User: The target is glutaredoxin from Campanilevirus.

Target sequence: MITIMSKEGCPYCERAIKISEIRGVNHLVLKLGSDFSREEMIAKAPKGHETFPLILDHKDQPIGGFKEYSEWLVNGGK

Starting antibody Fv: VH: EVQLQQSGPELVKPGASVKMSCKASGYSLTNSHIHWVKQKPGQGLEWIGYIYPGDGDTKYNEKFKGKATLTSDKSSSTAYMELSSLTSEDSAVYYCARLSKEEYWGQGTLVTVSA VL: DIVMTQSPATLSVTPGDRVSLSCRASQSIVKQVHWYRQKSHESPRLLIKYADFLESGIPSRFSGSGSGSDFTLSINSVEPEDVGVYYCQNVLGFPLTFGSGTKLEIK

The two are predicted to dock like this:
Amino acid sequence: MITIMSKEGCPYCERAIKISEIRGVNHLVLKLGSDFSREEMIAKAPKGHETFPLILDHKDQPIGGFKEYSEWLVNGGK
Amino acid sequence: EVQLQQSGPELVKPGASVKMSCKASGYSLTNSHIHWVKQKPGQGLEWIGYIYPGDGDTKYNEKFKGKATLTSDKSSSTAYMELSSLTSEDSAVYYCARLSKEEYWGQGTLVTVSA
Amino acid sequence: DIVMTQSPATLSVTPGDRVSLSCRASQSIVKQVHWYRQKSHESPRLLIKYADFLESGIPSRFSGSGSGSDFTLSINSVEPEDVGVYYCQNVLGFPLTFGSGTKLEIK
């Protein structure tokens, strides 16, 4: 199960969620504020990644943002 | 600098098999998927499948199952595709590509199947 | 399989023209489409990722748009070096199908 760290009003977050639904990827959506702080997101992110979404793999390791997630999907989830 | 260097052209007879290579340099082969793409002369592109050389995992377009076999050799940093039971429909240029953060394509291998 | 339909099949233009190339997916692929240009006797070259991300090193005259099943590649002022065949590619799911291509040529 992958994790999508999202915020309200985030088009790339919505896109990542929608492609996960269509692809049938088991995923958990967390929301900024209610589920985590910005500092917590930055701490889990690759160096220099401060934008939304942040997507984590099944081992809670960062995949990256929307582009990195899209690439991960076309490469068999690796 | 990342490069994908493909083997040279092949002229083969119907019913035979051919194995072509895609040698990677400038990165570790085991860290990226290698995708394969077919292009018949004067025609468009068809995705064949990929291999992840780190663990040998493959995925095939159903159209090419039984036709194409993808393998790799970590020690030589080389990915391979074998085409079996060749017919004239297999005459094409075959590309290997790394479809990752930075995209790289090999120069193509021309396969000509002729009686 | 997701079918990618490109139109027109051939487009003849004059340098400086603004052009738009169409790509339609047989089902929604959100924005998961790549665009390539292939010049004669060359490998395909990636121009646009995920509908609207311009690849590094590609001139700013190229742009992409669309969502769902309808996508457009635009060249706002065609140059002679832009001749070639343009392909869209489904990158939502497997197989990673390509369109049949649009050939761009100079009059």
């Amino acid at each position: 199960m992958i994790t999508i760290m999202s915020k309200e009003g985030c088009p790339y977050c919505e896109r990542a969620i929608k492609i996960s639904e269509i692809r049938g990827v088991n995923h958990l959506v967390l929301k900024l504020g209610s589920d985590f702080s910005r500092e917590e997101m930055i701490a889990k992110a690759p160096k220099g990644h401060e934008t939304f979404p942040l997507i984590l793999d099944h081992k809670d390791q960062p995949i990256g943002g929307f582009k990195e997630y899209s690439e991960w999907l076309v490469n068999g989830g690796k | 600098e990342v490069q994908l260097q493909q083997s040279g052209p092949e002229l083969v007879k119907p019913g035979a098999s051919v194995k072509m290579s895609c040698k990677a340099s400038g990165y570790s082969l085991t860290n990226s998927h290698i995708h394969w793409v077919k292009q018949k002369p004067g025609q468009g592109l068809e995705w064949i499948g990929y291999i992840y050389p780190g663990d040998g995992d493959t995925k095939y377009n159903e159209k090419f199952k039984g036709k194409a076999t993808l393998t790799s050799d970590k020690s030589s940093s080389t990915a391979y595709m074998e085409l079996s039971s060749l017919t004239s429909e297999d005459s094409a240029v075959y590309y290997c590509a790394r479809l990752s953060k930075e995209e790289y394509w090999g120069q193509g291998t021309l396969v000509t199947v002729s009686a | 399989d997701i079918v990618m339909t490109q139109s027109p099949a051939t487009l003849s233009v004059t340098p400086g023209d603004r052009v738009s190339l169409s790509c339609r997916a047989s089902q929604s692929i959100v924005k998961q489409v790549h665009w390539y240009r292939q010049k004669s006797h060359e490998s395909p070259r990636l121009l646009i990722k995920y509908a609207d991300f311009l690849e590094s090193g590609i001139p700013s005259r190229f742009s992409g748009s669309g969502s769902g099943s309808d996508f457009t590649l635009s060249i706002n002022s065609v140059e002679p070096e832009d001749v070639g065949v343009y392909y869209c590619q489904n990158v939502l799911g497997f197989p990673l199908t390509f369109g049949s291509g649009t050939k761009l040529e100079i009059k």

Reply: All structures and binding outcomes here are predictions from modeled complexes, not measurements.

User: I number each chain sequentially, with H: and L: for the binder's heavy and light chains and no prefix for the target. Does H:Y52F/H:L99I improve affinity? H:Tyr52 rests against Lys78, and H:Leu99 hydrogen-bonds to Asn75 through its backbone.

Reply: No, predicted affinity is about steady, so the start remains the working design. H:Phe52 lets go of Lys78, and L:Leu96 of Val74. H:Ile99 keeps the Asn75 bond, probably because a backbone bond can survive a similar side chain.

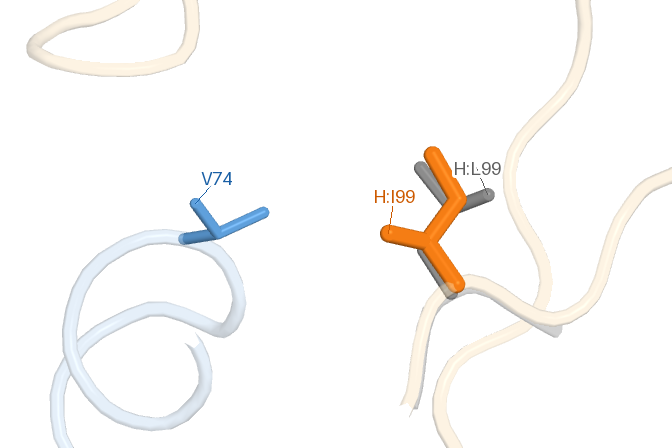
H:L99I near Val74, with the old side chain gray, the new one orange and the target blue. Dashes in these pictures mark polar contacts in a single prediction; a bond that most other predictions lack is treated as absent in the text.

User: What's the likely effect of H:Y50N/L:Q32E? H:Tyr50 lies against Asn75 and Gly76, while L:Gln32 touches Ile19 and hydrogen-bonds to Ser70.

Reply: Likely a large loss in binding. No reliable complex emerges, so the reason is an inference: asparagine cannot replace a ring's packing surface, and glutamate brings a charge beside the nonpolar Ile19.

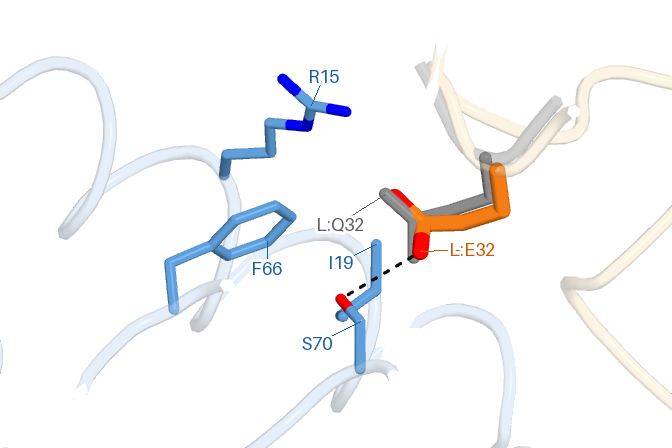
L:Q32E with Arg15, Ile19, Phe66 and Ser70.

User: Explain whether H:Y50A/L:D52K gains or loses affinity. It replaces the same ring over Asn75 and Gly76, plus an aspartate that grazes Arg15.

Reply: It loses a great deal of predicted affinity, and its placement on the target is uncertain. Alanine may leave a gap, while lysine could repel Arg15.

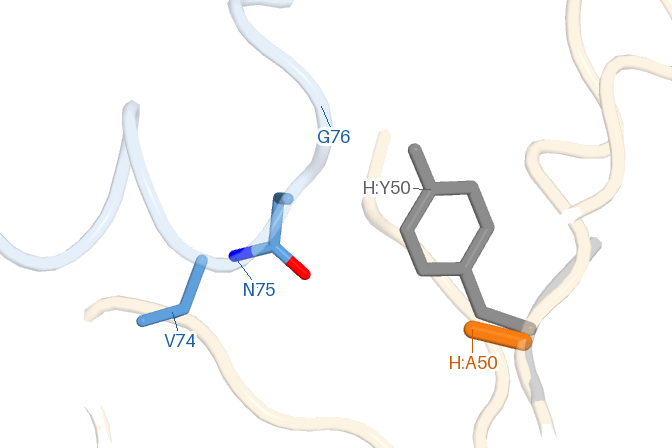
H:Y50A laid onto the earlier design's pose, beside Val74, Asn75 and Gly76.

User: Should L:V30P/L:Y50R be avoided? L:Val30 touches Lys18 and Ile19. L:Tyr50 covers Phe66, Lys67 and Ser70 and hydrogen-bonds to the Glu71 backbone.

Reply: Yes, predicted binding drops sharply. There is no dependable structure to inspect, but proline may distort the first light-chain loop, and arginine trades aromatic packing for a positive charge near Lys67.

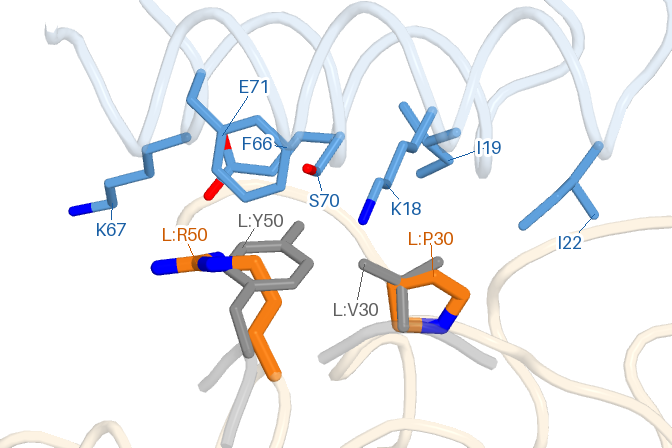
L:V30P/L:Y50R with Lys18, Ile19, Phe66, Lys67, Ser70 and Glu71.

User: Does H:L99F/L:K31Q retain less affinity than the working design? H:Leu99 has its backbone bond to Asn75, and L:Lys31 presses against the similarly charged Arg15.

Reply: No, it is predicted to hold far more, and becomes the working design. H:Phe99 keeps the bond and reaches Val74, which L:Leu96 releases. L:Gln31 hydrogen-bonds to Arg15 and nestles against it and Phe66, while L:Phe94 picks up Gly76. Extra hydrophobic packing and relief of repulsion are both plausible, but their shares cannot be separated.

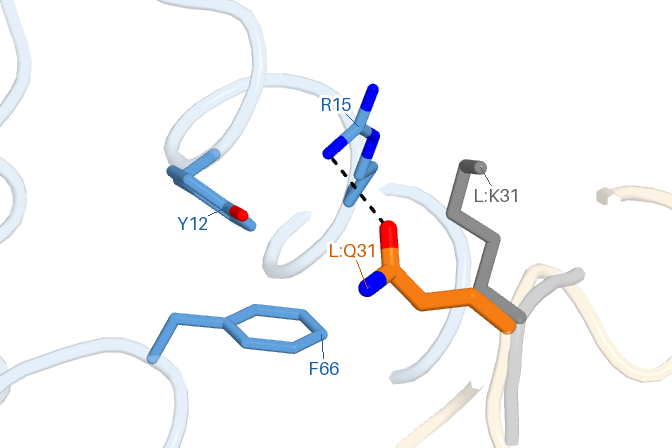
L:K31Q with Tyr12, Arg15 and Phe66.

User: Is H:Y50E/H:F99P predicted to strengthen or weaken binding? H:Tyr50 covers Asn75 and Gly76, and H:Phe99 holds Val74 and Asn75.

Reply: Predicted to weaken it greatly. H:Glu50 only skims Val74, and H:Pro99 only skims Asn75. H:His33 and H:His35 also lose their hydrogen bonds to Asn75. Removing both rings seems to undo the grip around that residue, and new light-chain contacts with Glu71 and Tyr12 do not compensate.

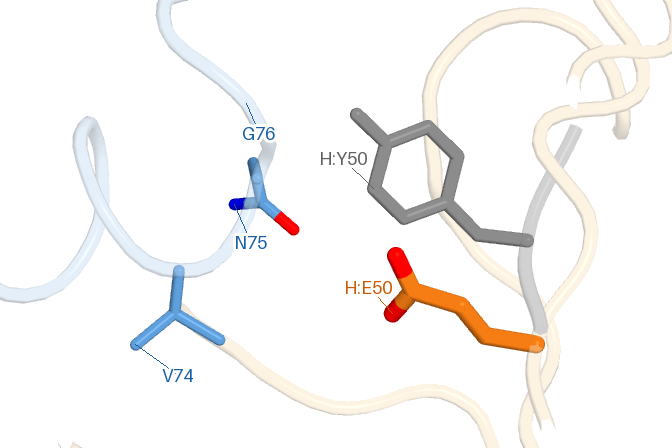
H:Y50E with Val74, Asn75 and Gly76.

User: Tell me whether L:Q31F/L:F94Y improves affinity. L:Gln31 bonds to Arg15 and touches Phe66, while L:Phe94 sits on Val74 and Gly76.

Reply: No, predicted affinity is about steady, and the working design stays. L:Phe31 touches Arg15 without a hydrogen bond, while L:Tyr94 bonds to the backbone of Leu73, Val74 and Gly76. L:Asp52 gains a salt bridge to Arg15, but H:Asp55 and H:Asp57 lose theirs to Lys78. The gains and losses may cancel.

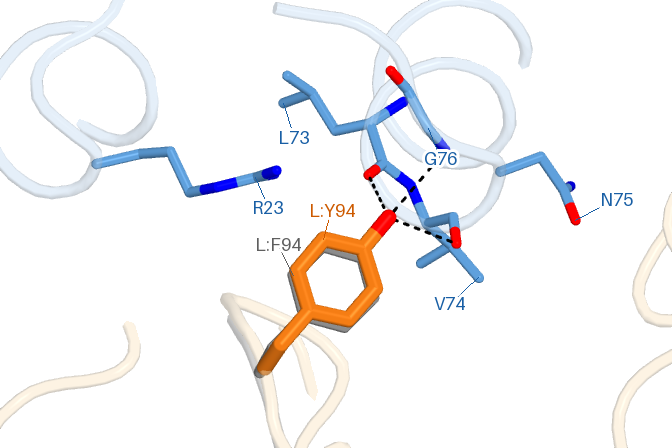
L:F94Y with Leu73, Val74 and Gly76.

User: What's the likely effect of H:Y50K/L:F94I? Between them, the two old rings cover Val74, Asn75 and Gly76.

Reply: Likely a loss in binding. H:Lys50 hardly reaches Val74, L:Ile94 has no lasting contact, and both histidine bonds to Asn75 disappear. The light chain again gains contacts with Glu71 and Tyr12, but these apparently cannot replace aromatic cover at the end of the target helix.

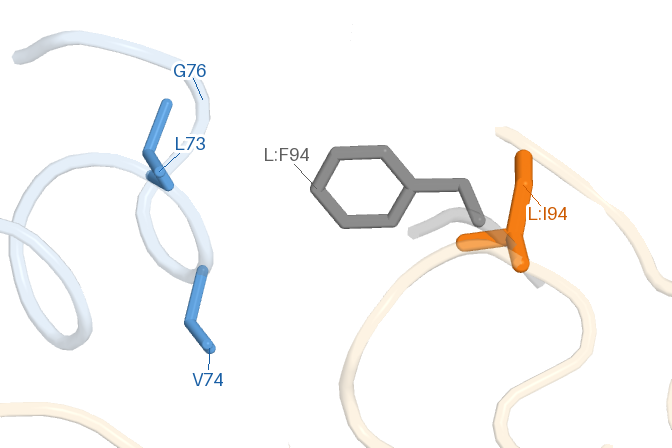
L:F94I with Leu73, Val74 and Gly76.

User: Explain whether L:Y50W/L:D52S gains or loses affinity. L:Tyr50 now touches Lys67 and Ser70 and bonds to the Glu71 backbone, while L:Asp52 just brushes Tyr12.

Reply: It gains predicted affinity and becomes the working design. L:Trp50 spreads across Phe66, Lys67, Ser70, Glu71 and Val74, while L:Ser52 makes no stable contact. Framework residue L:Lys49 forms a salt bridge with Glu71, though a few contacts go, including the H:Lys101 backbone bond to Glu71. The larger ring probably suits this helix face, but the serine may contribute too.

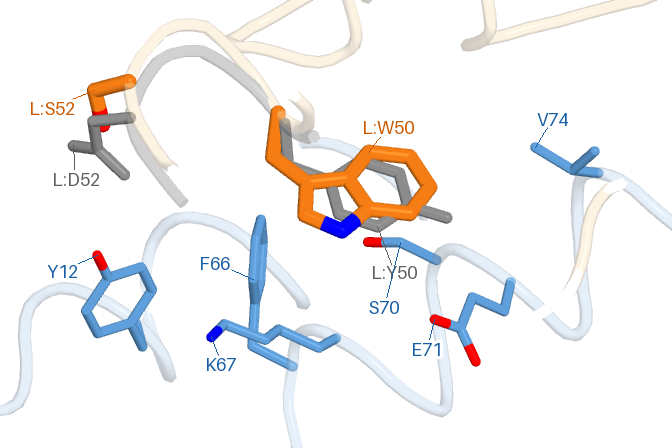
L:Y50W/L:D52S with Tyr12, Phe66, Lys67, Ser70, Glu71 and Val74.

User: Should H:D55L/L:F53Y be avoided? H:Asp55 forms a salt bridge with Lys78, and L:Phe53 leans on Tyr12 and Lys67.

Reply: Yes, predicted binding drops. L:Tyr53 keeps its packing and adds a hydrogen bond to Tyr12, while H:Leu55 loses the bridge. That loss, or the cost of stripping water from the new hydroxyl, may matter, but the contacts do not settle it.

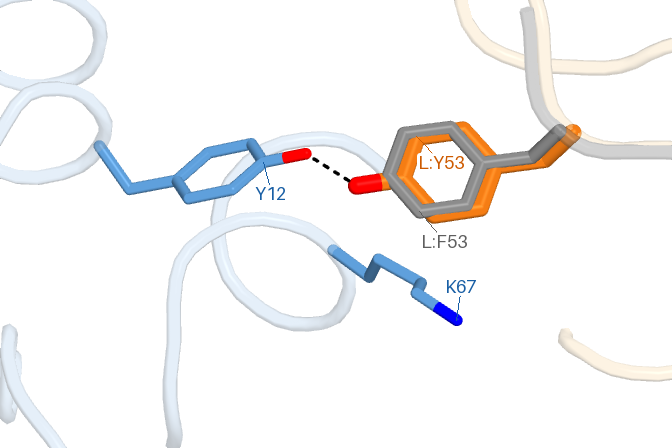
L:F53Y with Tyr12 and Lys67.

User: Does L:G93A/L:F94W retain less affinity than the working design? L:Gly93 scarcely meets Arg23, and L:Phe94 covers Val74 and Gly76.

Reply: No, it is expected to retain about the same, and is not carried forward. L:Ala93 still hardly reaches Arg23. L:Trp94 keeps the packing and bonds to the Val74 backbone, but H:Tyr50 loses Gly76 and H:Phe99 loses Val74. The bigger ring may gain at its neighbors' expense.

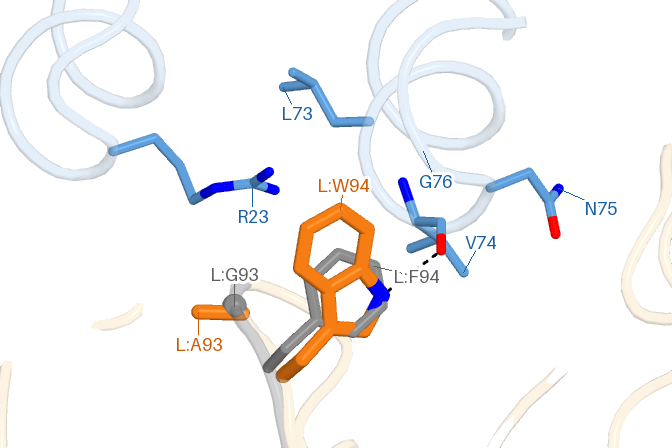
L:G93A/L:F94W with Arg23, Val74 and Gly76.

User: Is H:D55W/L:L92V predicted to strengthen or weaken binding? H:Asp55 pairs with Lys78, while L:Leu92 touches Ile19 and Arg23 and bonds to the latter through its backbone.

Reply: Neither; predicted binding stays about the same, and the working design stands. H:Trp55 finds no steady partner, L:Val92 shifts to Ile22, and L:Phe94 picks up Arg23. The H:Asp55 bridge therefore looks dispensable, which weakens it as an explanation for H:D55L/L:F53Y.

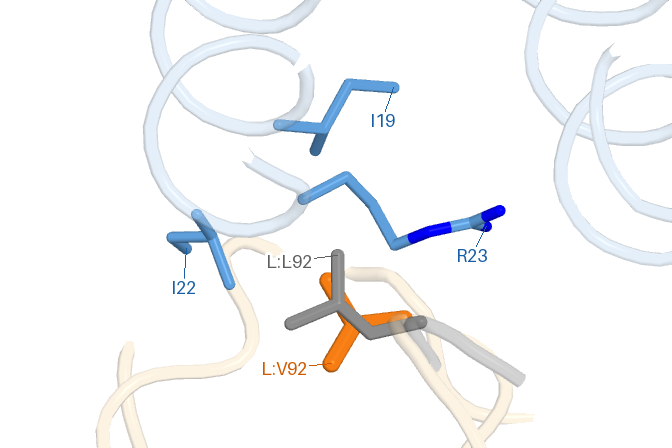
L:L92V with Ile19, Ile22 and Arg23.

User: Does H:Y50W/L:F53M improve affinity? H:Tyr50 lies on Asn75 and Gly76, and L:Phe53 on Tyr12 and Lys67.

Reply: No, predicted affinity drops steeply. Both new residues keep those partners, L:Met53 adds Phe66, and L:Gln31 shifts its packing from Phe66 to Arg15. The contacts do not explain a loss this large.

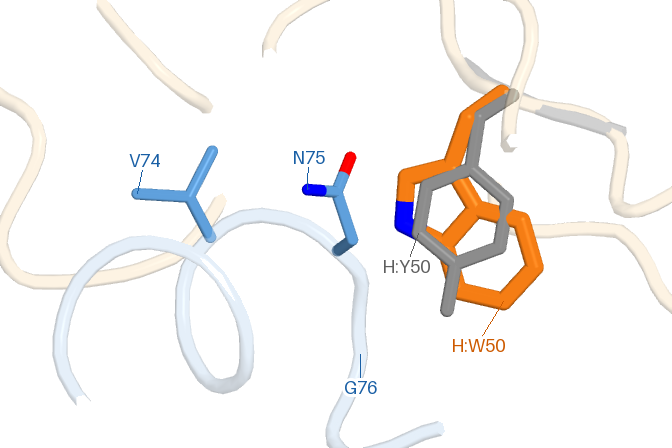
H:Y50W with Val74, Asn75 and Gly76.

User: What's the likely effect of H:F99I/L:F94R? Both rings touch Val74, with H:Phe99 also bonding to Asn75 and L:Phe94 meeting Gly76.

Reply: Likely a large loss in binding. H:Ile99 keeps only the backbone bond. L:Arg94 bonds to the backbone of Leu73 and Val74 but sits close to Arg23. Lost hydrophobic cover and charge repulsion probably outweigh the new hydrogen bonds.

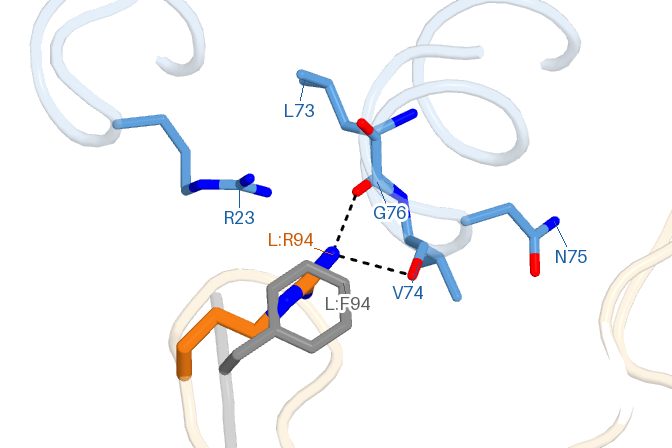
L:F94R with Arg23, Leu73 and Val74.

User: Explain whether H:Y52H/L:G93L gains or loses affinity. H:Tyr52 rests on Lys78, and L:Gly93 only grazes Arg23.

Reply: It gains predicted affinity and becomes the working design. L:Leu93 fits against Ile22 and Arg23, L:Phe94 meets Arg23 as L:Leu92 stops packing there, and H:His35 reaches Val74. H:His52 has no lasting contact, and the H:Asp55 bridge goes. Leucine plausibly fills space that glycine and alanine cannot, though this step does not isolate it.

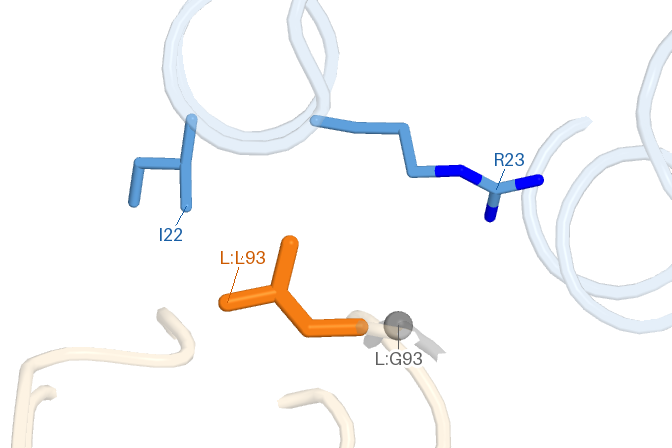
L:G93L with Ile22 and Arg23.

User: Should L:L92Y/L:L96T be avoided? L:Leu92 now touches Ile19 and Ile22 and keeps its backbone bond to Arg23, while L:Leu96 skims Val74.

Reply: Yes, predicted binding drops heavily, and no trustworthy arrangement emerges. Tyrosine may be too bulky beside the two isoleucines, or threonine may support the third light-chain loop less well.

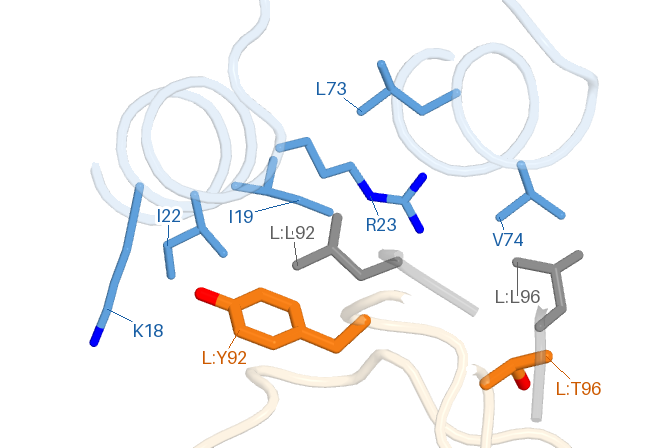
L:L92Y/L:L96T with Ile19, Ile22, Arg23 and Val74.

User: Does H:K101G/L:L92Y retain less affinity than the working design? H:Lys101 is only just in reach of Glu71, and L:Leu92 engages Ile19, Ile22 and Arg23.

Reply: Yes, it is predicted to retain far less. H:Gly101 bonds to Glu71 through its backbone. L:Tyr92 keeps the Arg23 bond and lies on Ile22 and Arg23, but leaves Ile19. Among other losses, H:Phe99 gives up its Asn75 bond and H:His35 leaves Val74. Two large drops cast suspicion on L:Tyr92, though glycine could also loosen the third heavy-chain loop.

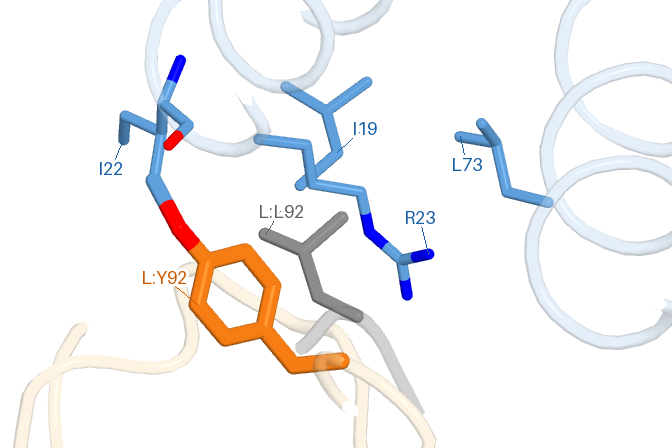
L:L92Y with Ile19, Ile22, Arg23 and Leu73.

User: Is L:W50Y/L:L93G predicted to strengthen or weaken binding? L:Trp50 spans Lys67, Ser70, Glu71 and Val74, and L:Leu93 touches Ile22 and Arg23.

Reply: Predicted to weaken it. L:Tyr50 covers Phe66, Lys67 and Ser70 and bonds to the Glu71 backbone, but misses Val74, while L:Gly93 hardly meets Arg23. Because L:Ser52 and H:His52 remain, this reversal suggests that at least one of the two larger side chains contributes to the earlier gains.

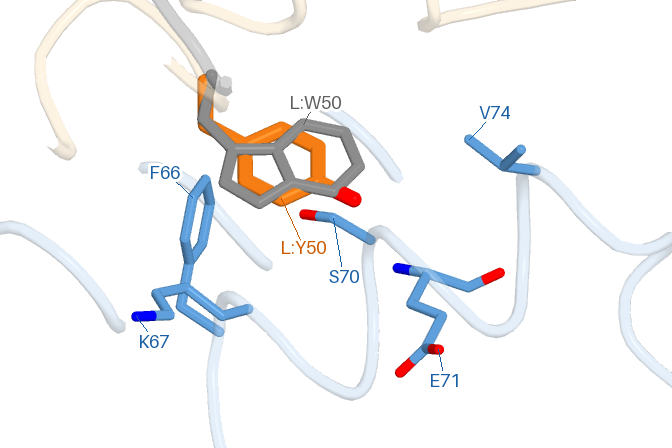
L:W50Y with Phe66, Lys67, Ser70, Glu71 and Val74.

User: Which design comes out best, and what does this target want from a binder?

Reply: The best carries H:Y52H/H:L99F/L:K31Q/L:Y50W/L:D52S/L:G93L. It is predicted to bind far better than the start, with a confidently modeled interface.

Its sequence: VH: EVQLQQSGPELVKPGASVKMSCKASGYSLTNSHIHWVKQKPGQGLEWIGYIHPGDGDTKYNEKFKGKATLTSDKSSSTAYMELSSLTSEDSAVYYCARFSKEEYWGQGTLVTVSA VL: DIVMTQSPATLSVTPGDRVSLSCRASQSIVQQVHWYRQKSHESPRLLIKWASFLESGIPSRFSGSGSGSDFTLSINSVEPEDVGVYYCQNVLLFPLTFGSGTKLEIK

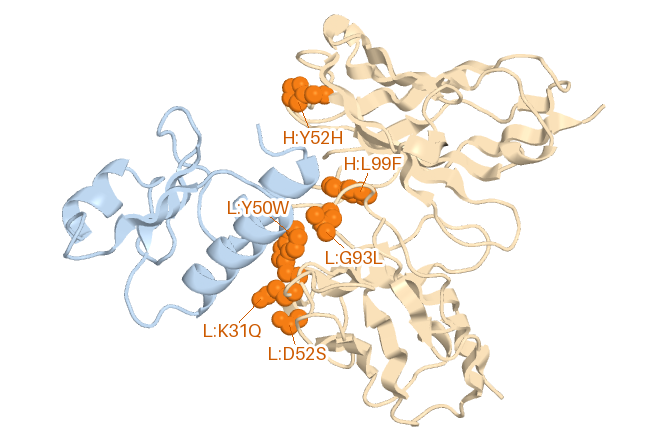
The whole final complex, with the target pale blue, the binder pale orange and side chains that differ from the start as orange spheres.

The predictions favor aromatic cover around Val74, Asn75 and Gly76, from H:Tyr50, H:Phe99 and L:Phe94, with H:His33 and H:His35 hydrogen-bonding to Asn75. Tyrosine and tryptophan also appear tolerated at L:94. Along the helix from Phe66 to Val74, they favor a broad ring at L:50, supported by L:Phe53 on Tyr12 and Lys67 and by L:Lys49 pairing with Glu71.

Against the helix from Arg15 to Arg23, they favor aliphatic side chains at L:30, L:92 and L:93, and neutral glutamines at L:31 and L:32 that hydrogen-bond to Arg15 and Ser70, respectively. Contacts with Lys78 appear optional.

Every step pairs two changes, so single-position preferences remain inferences. Still, the predictions argue against replacing H:Tyr50, even with tryptophan, against tyrosine at L:92 or a nonaromatic residue at L:94, and against positive charges beside Arg15, Arg23 or Lys67. They favor well-fitted packing over added hydrogen bonds alone.